Researcher: The target is a nucleotidyl transferase of the AbiEii/AbiGii toxin family, from the Terrabacteria group.

Target sequence: MFVNSDFSDLLRLFNANQVKYLVIGGYALIQYAEPRYTTDLDLWINADASNAQAVYRALREFGAPLADLTAADFAQEGYFYQMGVPPVRVDILMDIPGAIFAEAWPRRMEVDFDGLLAPFIARQDLIAAKRAAGRPQDLL

Starting minibinder: QKKKEKKKIFVFIYEPDGDKSRVVFYLYVKKKGKKKKLKLKVTLEFDFPLDRKELDKLSDEEYKELEKEAEELPDDDDDPKIIIIKIKR

Structure prediction before any mutation:
């Protein structure tokens, strides 16, 4: 799997700061379906206070622009942070439809992502989330 | 080669607030060996929340407009341009 080095650098910092996150979206679909081109790295985070501080710390170390944000903003359900543009864009999501992070986390699959282990949403949780979003055509 | 030394960084943040919401777009420019500098901040204030499909469409459409507006700004301006737009359903 070929990935932009900025993505692996970010995930190394997430891992080093013990961030609880799950890779979702296009990279997770590649894991369970036919290979496809994707330009976004989609990360679902555990939106609690301690994990939000770990996320904020990792983003600061990465050099992400955080101008008006505080760590508490990464604990706010419904908030959505996106950095970059095509073909290199990172999405950080505090929730997703049809899924609960605490329930999905124990089912995570550790995947080799450009030479580091990254936790991916499990196939069953990806299917449930896509069904809740009303896109059953994209399910395996 | 000179264009390779200048990098544009877009940030998009969605902030729901009850029956209202806002989206904040930031455009930063990074030059070789220098810190990122904010050039443009656009806040869209909605009297309604947005769903994910609406957010994706907004993100895809607005970054092109922001890039166009930023191209007309001076490279050495110390203060960012700030725009606030109120949108009703």
């Amino acid at each position: 799997m070929f990935v932009n080095s900025d993505f692996s650098d970010l995930l190394r910092l997430f891992n080093a700061n013990q961030v609880k996150y799950l890779v979702i979206g296009g990279y997770a679909l590649i894991q369970y379906a036919e290979p496809r081109y994707t330009t976004d790295l989609d990360l679902w985070i555990n939106a609690d206070a301690s994990n939000a501080q770990a996320v904020y710390r990792a983003l600061r170390e990465f050099g992400a622009p955080l101008a008006d944000l505080t760590a508490a903003d990464f604990a706010q359900e419904g908030y959505f942070y996106q950095m970059g543009v095509p073909p290199v864009r990172v999405d950080i999501l505090m929730d997703i439809p049809g899924a609960i992070f605490a329930e999905a986390w124990p089912r995570r699959m550790e995947v080799d992502f450009d030479g580091l282990l990254a936790p991916f949403i499990a196939r069953q949780d990806l299917i449930a989330a896509k069904r809740a979003a009303g896109r059953p055509q994209d399910l395996l | 080669q000179k264009k390779k030394e200048k990098k544009k960084i877009f940030v998009f943040i969605y902030e729901p607030d009850g029956d209202k919401s806002r989206v904040v777009f930031y455009l930063y420019v990074k030059k070789k060996g220098k810190k990122k500098k904010l050039k443009l901040k656009v806040t869209l204030e909605f009297d309604f929340p947005l769903d994910r499909k609406e957010l994706d469409k907004l993100s895809d459409e607005e970054y092109k407009e922001l890039e166009k507006e930023a191209e007309e700004l001076p490279d050495d301006d110390d203060d960012p341009k700030i725009i606030i737009i109120k949108i009703k359903r």

Modeller: All structures and binding outcomes here are computed, not measured.

Researcher: The first trial combines Y14→W and E15→A in the binder's first strand. Y14 touches target F80 and shares a backbone hydrogen bond with it, while E15 lies against target Y79. Is the variant worse at binding than the starting parent?

Modeller: Yes, it is predicted to be far worse. The complex cannot be placed reliably, so neither mutation can be singled out.

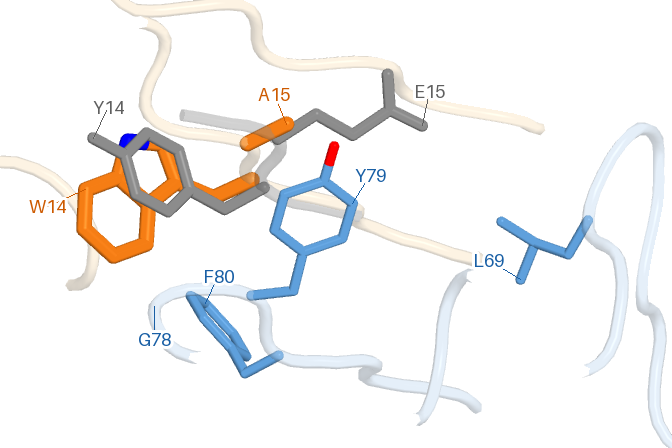
Y14→W and E15→A near target Y79 and F80, with old side chains gray, new ones orange and target residues blue. Each close-up shows one of several predicted models, with close polar atoms joined by dashes; the text goes by what most predictions agree on, which may be fewer bonds.

Researcher: Evaluate F12→H with Y26→R: better, worse or equivalent? F12 contacts target F80 and Q82, bonding to Q82's backbone. Y26, in the second strand, contacts target A67 and hydrogen-bonds to D68.

Modeller: A far worse binder is predicted, with no dependable binding geometry. Both replacements are more polar, which may weaken the packing.

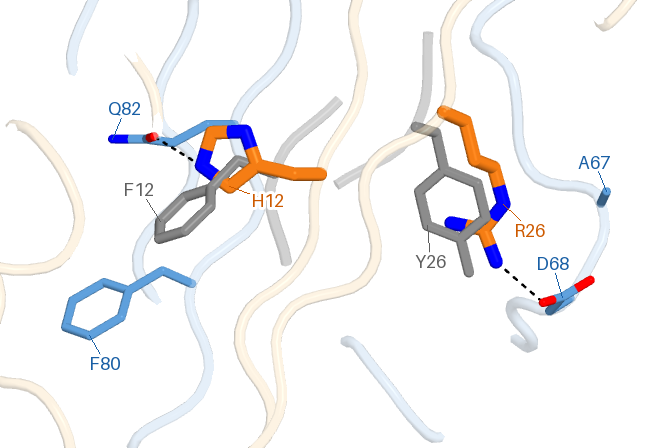
F12→H and Y26→R with target A67, D68, F80 and Q82.

Researcher: Does F12→L alone, beside the same F80 and Q82, improve the fit?

Modeller: Yes, predicted binding improves, and this becomes the parent. Leucine keeps the F80 contact and the backbone bond but no longer rests against Q82. A smaller hydrophobic side chain may sit more comfortably here.

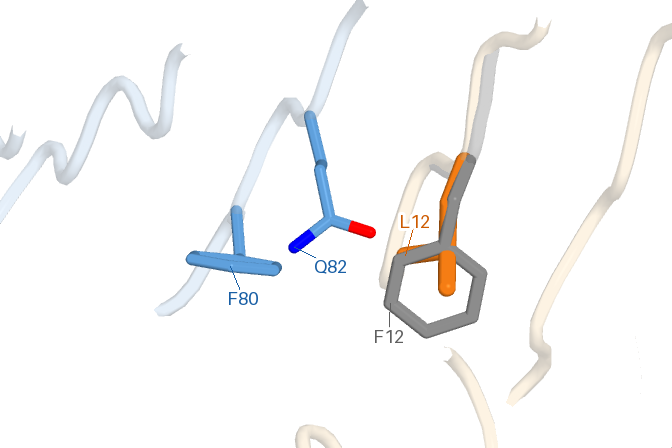
F12→L with target F80 and Q82.

Researcher: Would Y14→M with E15→W, at the target's F80 and Y79, hurt binding?

Modeller: Yes, it's predicted to hurt badly. W15 still meets Y79, and M14 keeps the backbone bond, but its side chain loses F80, which binder L55 now touches. Losing the aromatic pairing may contribute, though tryptophan could also be responsible.

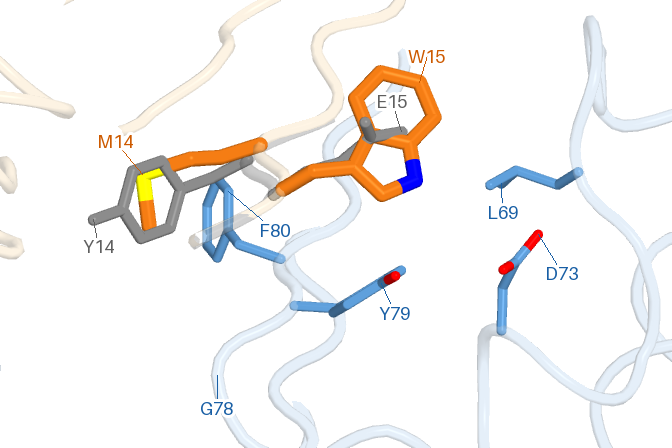
Y14→M and E15→W with target D73, Y79 and F80.

Researcher: Y28, in the second strand, rests against target P65. Is Y28→K worse than the parent?

Modeller: Yes, far worse in the prediction. Lysine finds no lasting partner, and binder K36 also loses P65, although F10 gains contact with target G84. Aromatic rings stack well against proline, and a flexible, charged chain is probably a poor substitute.

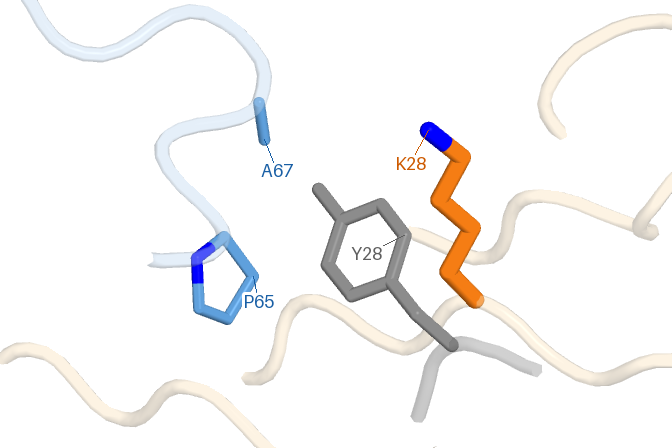
Y28→K with target P65 and A67.

Researcher: How do E15→R and K36→L compare? E15 touches target Y79, while K36, in a loop, touches target P65 and hydrogen-bonds to G63's backbone.

Modeller: They give a better predicted binder, and both carry forward. R15 keeps Y79 and adds salt bridges to target D68 and D73. L36 gives up the hydrogen bond but stays against P65. Reversing the charge near two aspartates plausibly helps, though leucine may contribute too.

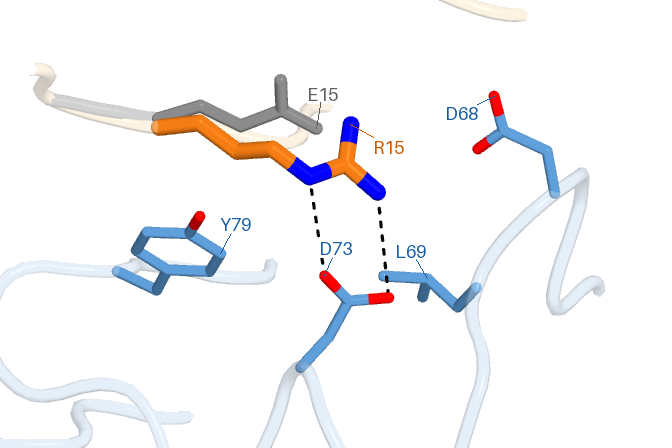
E15→R with target D68, D73 and Y79.

Researcher: Do L36→V and D60→E improve the interface? L36 meets target P65, and D60, in the binder's helix, forms a salt bridge with target R89.

Modeller: No, predicted binding is about the same, so the parent stays. Both new residues only graze those partners. Meanwhile binder Y26 gains contact with target D68, and binder K53 is no longer near the like-charged target R135, so gains may offset losses.

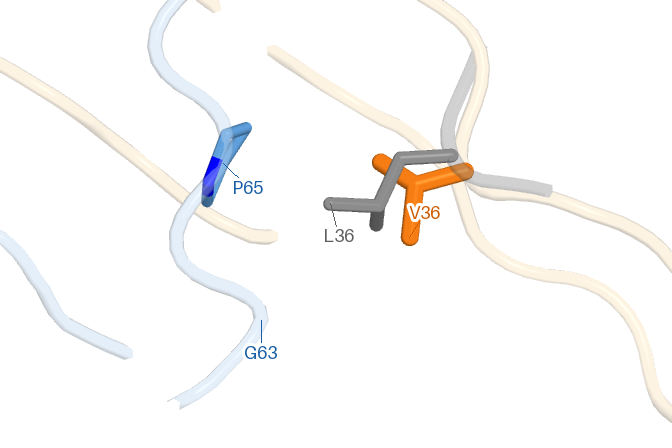
L36→V with target G63 and P65.

Researcher: Would Y14→W with Y28→V hurt? Y14 lies against target F80, while Y28 touches target P65 and, in this parent, hydrogen-bonds to A67's backbone.

Modeller: Yes, the predicted loss is large, and no convincing complex emerges. Tryptophan may be too bulky and valine too short, but their effects cannot be separated.

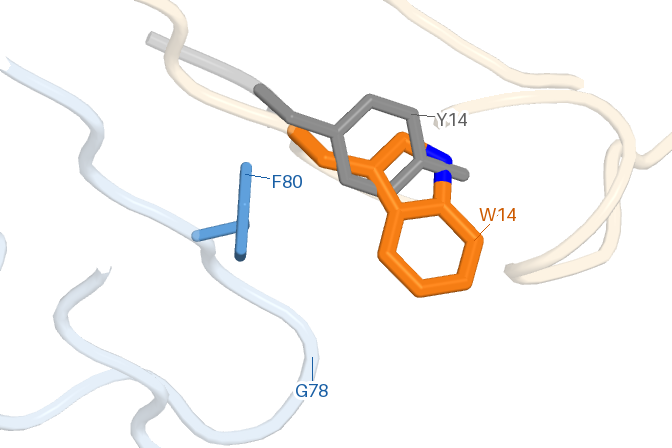
Y14→W with target G78 and F80.

Researcher: In the first strand, F10 shares a backbone bond with target G84, and V11 contacts target P65 and Y81. Is F10→I with V11→Y worse than the parent?

Modeller: Yes, it is predicted to be worse. I10 keeps the bond. Y11 keeps both contacts, adds target L66 and M83, and hydrogen-bonds to the backbone at P65 and A67. These extra contacts don't explain the loss; crowding or the removal of F10's ring might.

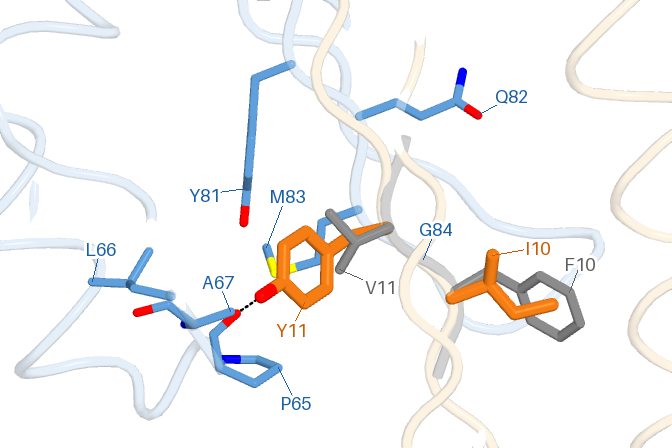
F10→I and V11→Y with target P65, L66, A67, Y81, M83 and G84.

Researcher: Evaluate F10→Y with L12→P. These residues bond to the target backbone at G84 and Q82 respectively, and L12 also touches F80.

Modeller: Predicted binding is far worse, with no trustworthy placement. Proline lacks a backbone NH and distorts strands, so it is the likelier culprit, though it isn't tried alone.

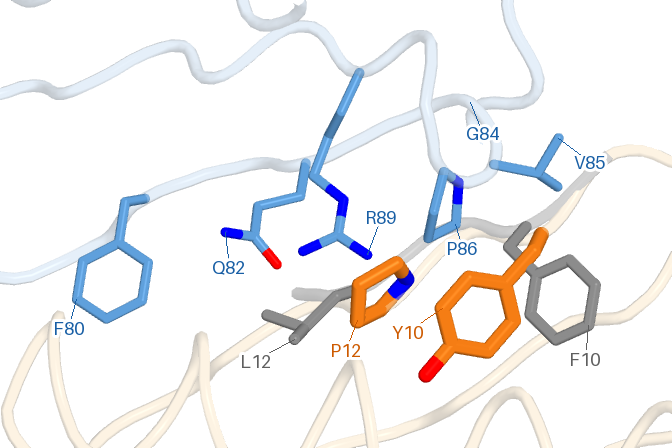
F10→Y and L12→P with target F80, Q82 and G84.

Researcher: Do R15→S and D60→Y improve complementarity? R15 forms salt bridges with target D68 and D73 and touches Y79, while D60 pairs with target R89.

Modeller: No, predicted binding worsens. S15 retains only Y79, and Y60 hardly reaches R89, although binder Y63 now contacts it. Losing the salt bridges at both positions is a plausible cause.

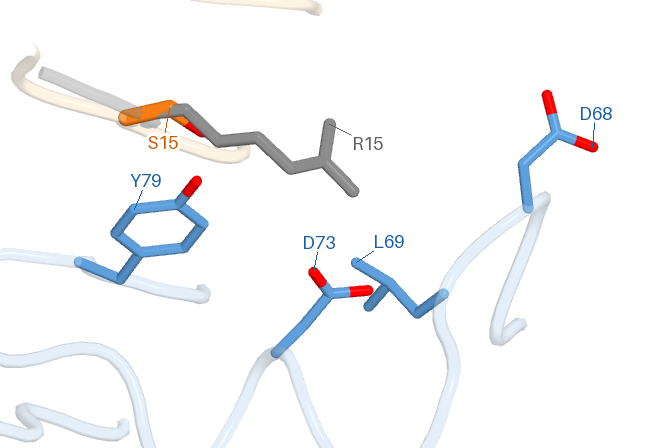
R15→S with target D68, D73 and Y79.

Researcher: Would I9→L with E72→K hurt? I9, in the first strand, touches target P65, whereas E72, in the helix, has no persistent partner on the target.

Modeller: No, the prediction is that it helps, and both mutations join the parent. L9 keeps P65 and also reaches target G84, while binder Y26 gains contact with target D68. K72 stays out of steady contact. Leucine's shape may fit better, but an indirect effect of the charge change remains possible.

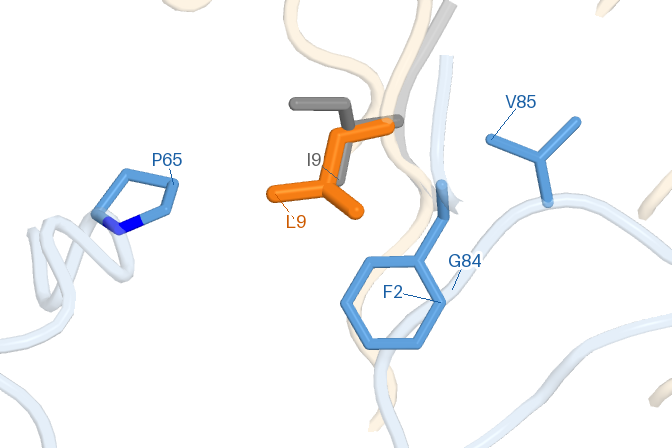
I9→L with target P65, G84 and V85.

Researcher: Y63, in the helix, lies against target P86. Is Y63→F worse than the parent?

Modeller: No, they're predicted to be comparable, and the parent keeps tyrosine. Phenylalanine also meets P86, suggesting that the hydroxyl adds little.

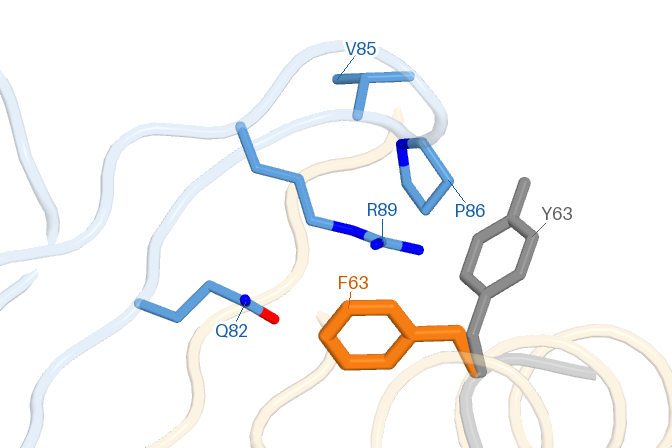
Y63→F with target V85, P86 and R89.

Researcher: What about Y14→A alone, where tyrosine has its side-chain contact and backbone bond with target F80?

Modeller: It is a far worse binder in the prediction. Alanine keeps the bond and still touches F80, while binder Y26 loses target L69. A methyl group covers much less surface than a ring, so simply touching F80 is apparently not enough.

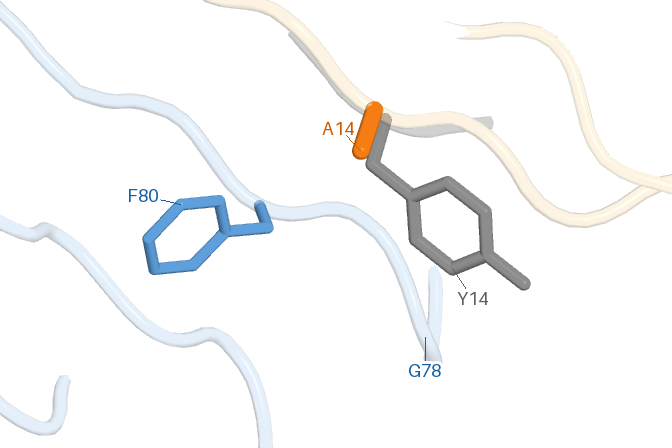
Y14→A with target G78 and F80.

Researcher: Does K8→Y with Y14→M improve the fit? K8, in the first strand, only brushes target V85, and Y14 sits against target F80.

Modeller: No, binding is expected to worsen. Y8 just skims target G84 and V85, and binder V11 picks up target P65. M14 again keeps the backbone bond without packing against F80, consistent with a preference for tyrosine, though Y8 could share the blame.

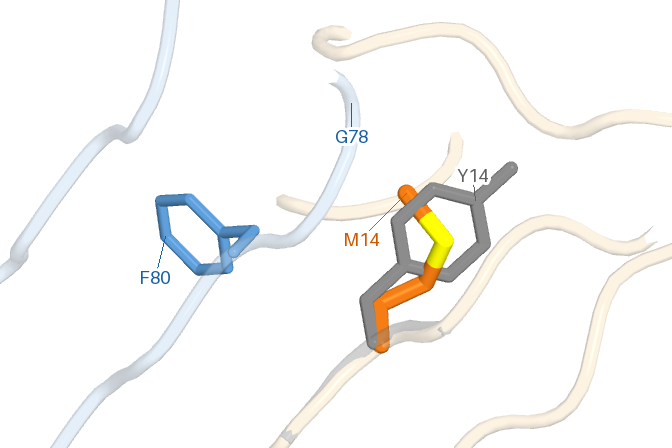
Y14→M with target G78 and F80.

Researcher: Would I13→M with Y63→F hurt? I13, in the first strand, contacts target L69 and Y81, and Y63 contacts target P86.

Modeller: No, the prediction shows no real effect, so the parent stays. F63 keeps P86, and M13 adds target D73, F74 and Y79 to isoleucine's contacts. Methionine's greater flexibility may offset its longer reach.

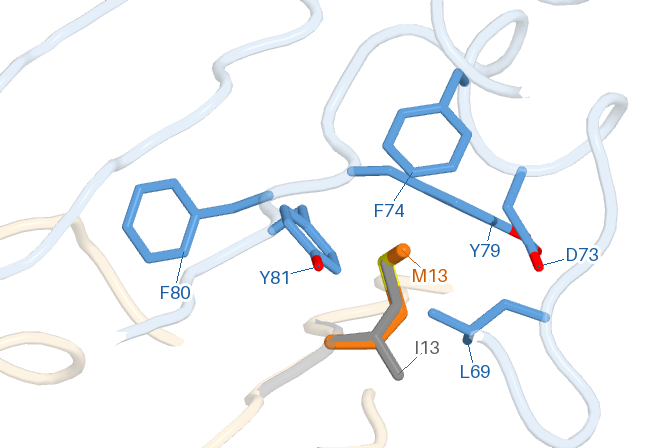
I13→M with target L69, D73, F74, Y79 and Y81.

Researcher: Which design is best overall?

Modeller: The one carrying I9→L, F12→L, E15→R, K36→L and E72→K. It is predicted to bind far better than the start, with a confidently modelled interface.

Final sequence: QKKKEKKKLFVLIYRPDGDKSRVVFYLYVKKKGKKLKLKLKVTLEFDFPLDRKELDKLSDEEYKELEKEAEKLPDDDDDPKIIIIKIKR

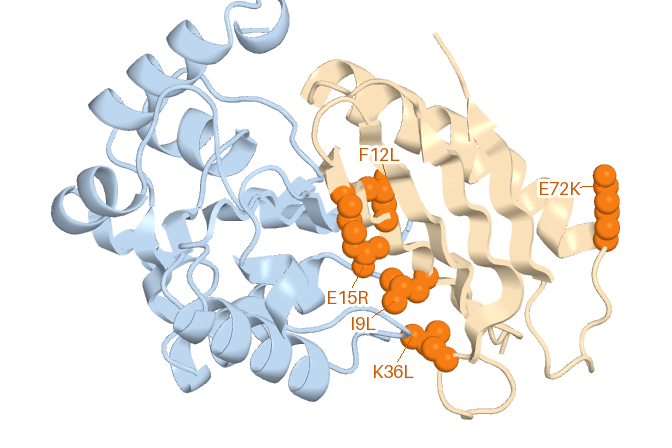
The final complex, with the target pale blue, the binder pale orange and side chains that differ from the start as orange spheres.

Researcher: So what does this target want from a binder?

Modeller: The predictions favor a strand paired with the target's own, binder positions 10, 12 and 14 bonding to the backbone at G84, Q82 and F80. Beside target F80, they prefer leucine over phenylalanine at 12, and tyrosine at 14. Hydrophobic binder residues V11 and I13 meet target Y81, with methionine tolerated at 13.

Around target P65, they favor Y28, supported by leucines at 9 and 36. Arginine at 15 suits the acidic patch at target D73, although it and those two leucines arrived in paired mutations. The binder's helix offers tyrosine or phenylalanine at 63 for target P86, and the final model has salt bridges from binder R52 to target D42 and D91, K41 to D68, and D60 to R89.

The clearest things to avoid are alanine at 14 and lysine at 28. Paired mutations also argue against proline in the pairing strand and against stripping away salt bridges. Extra contacts alone do not promise better predicted binding.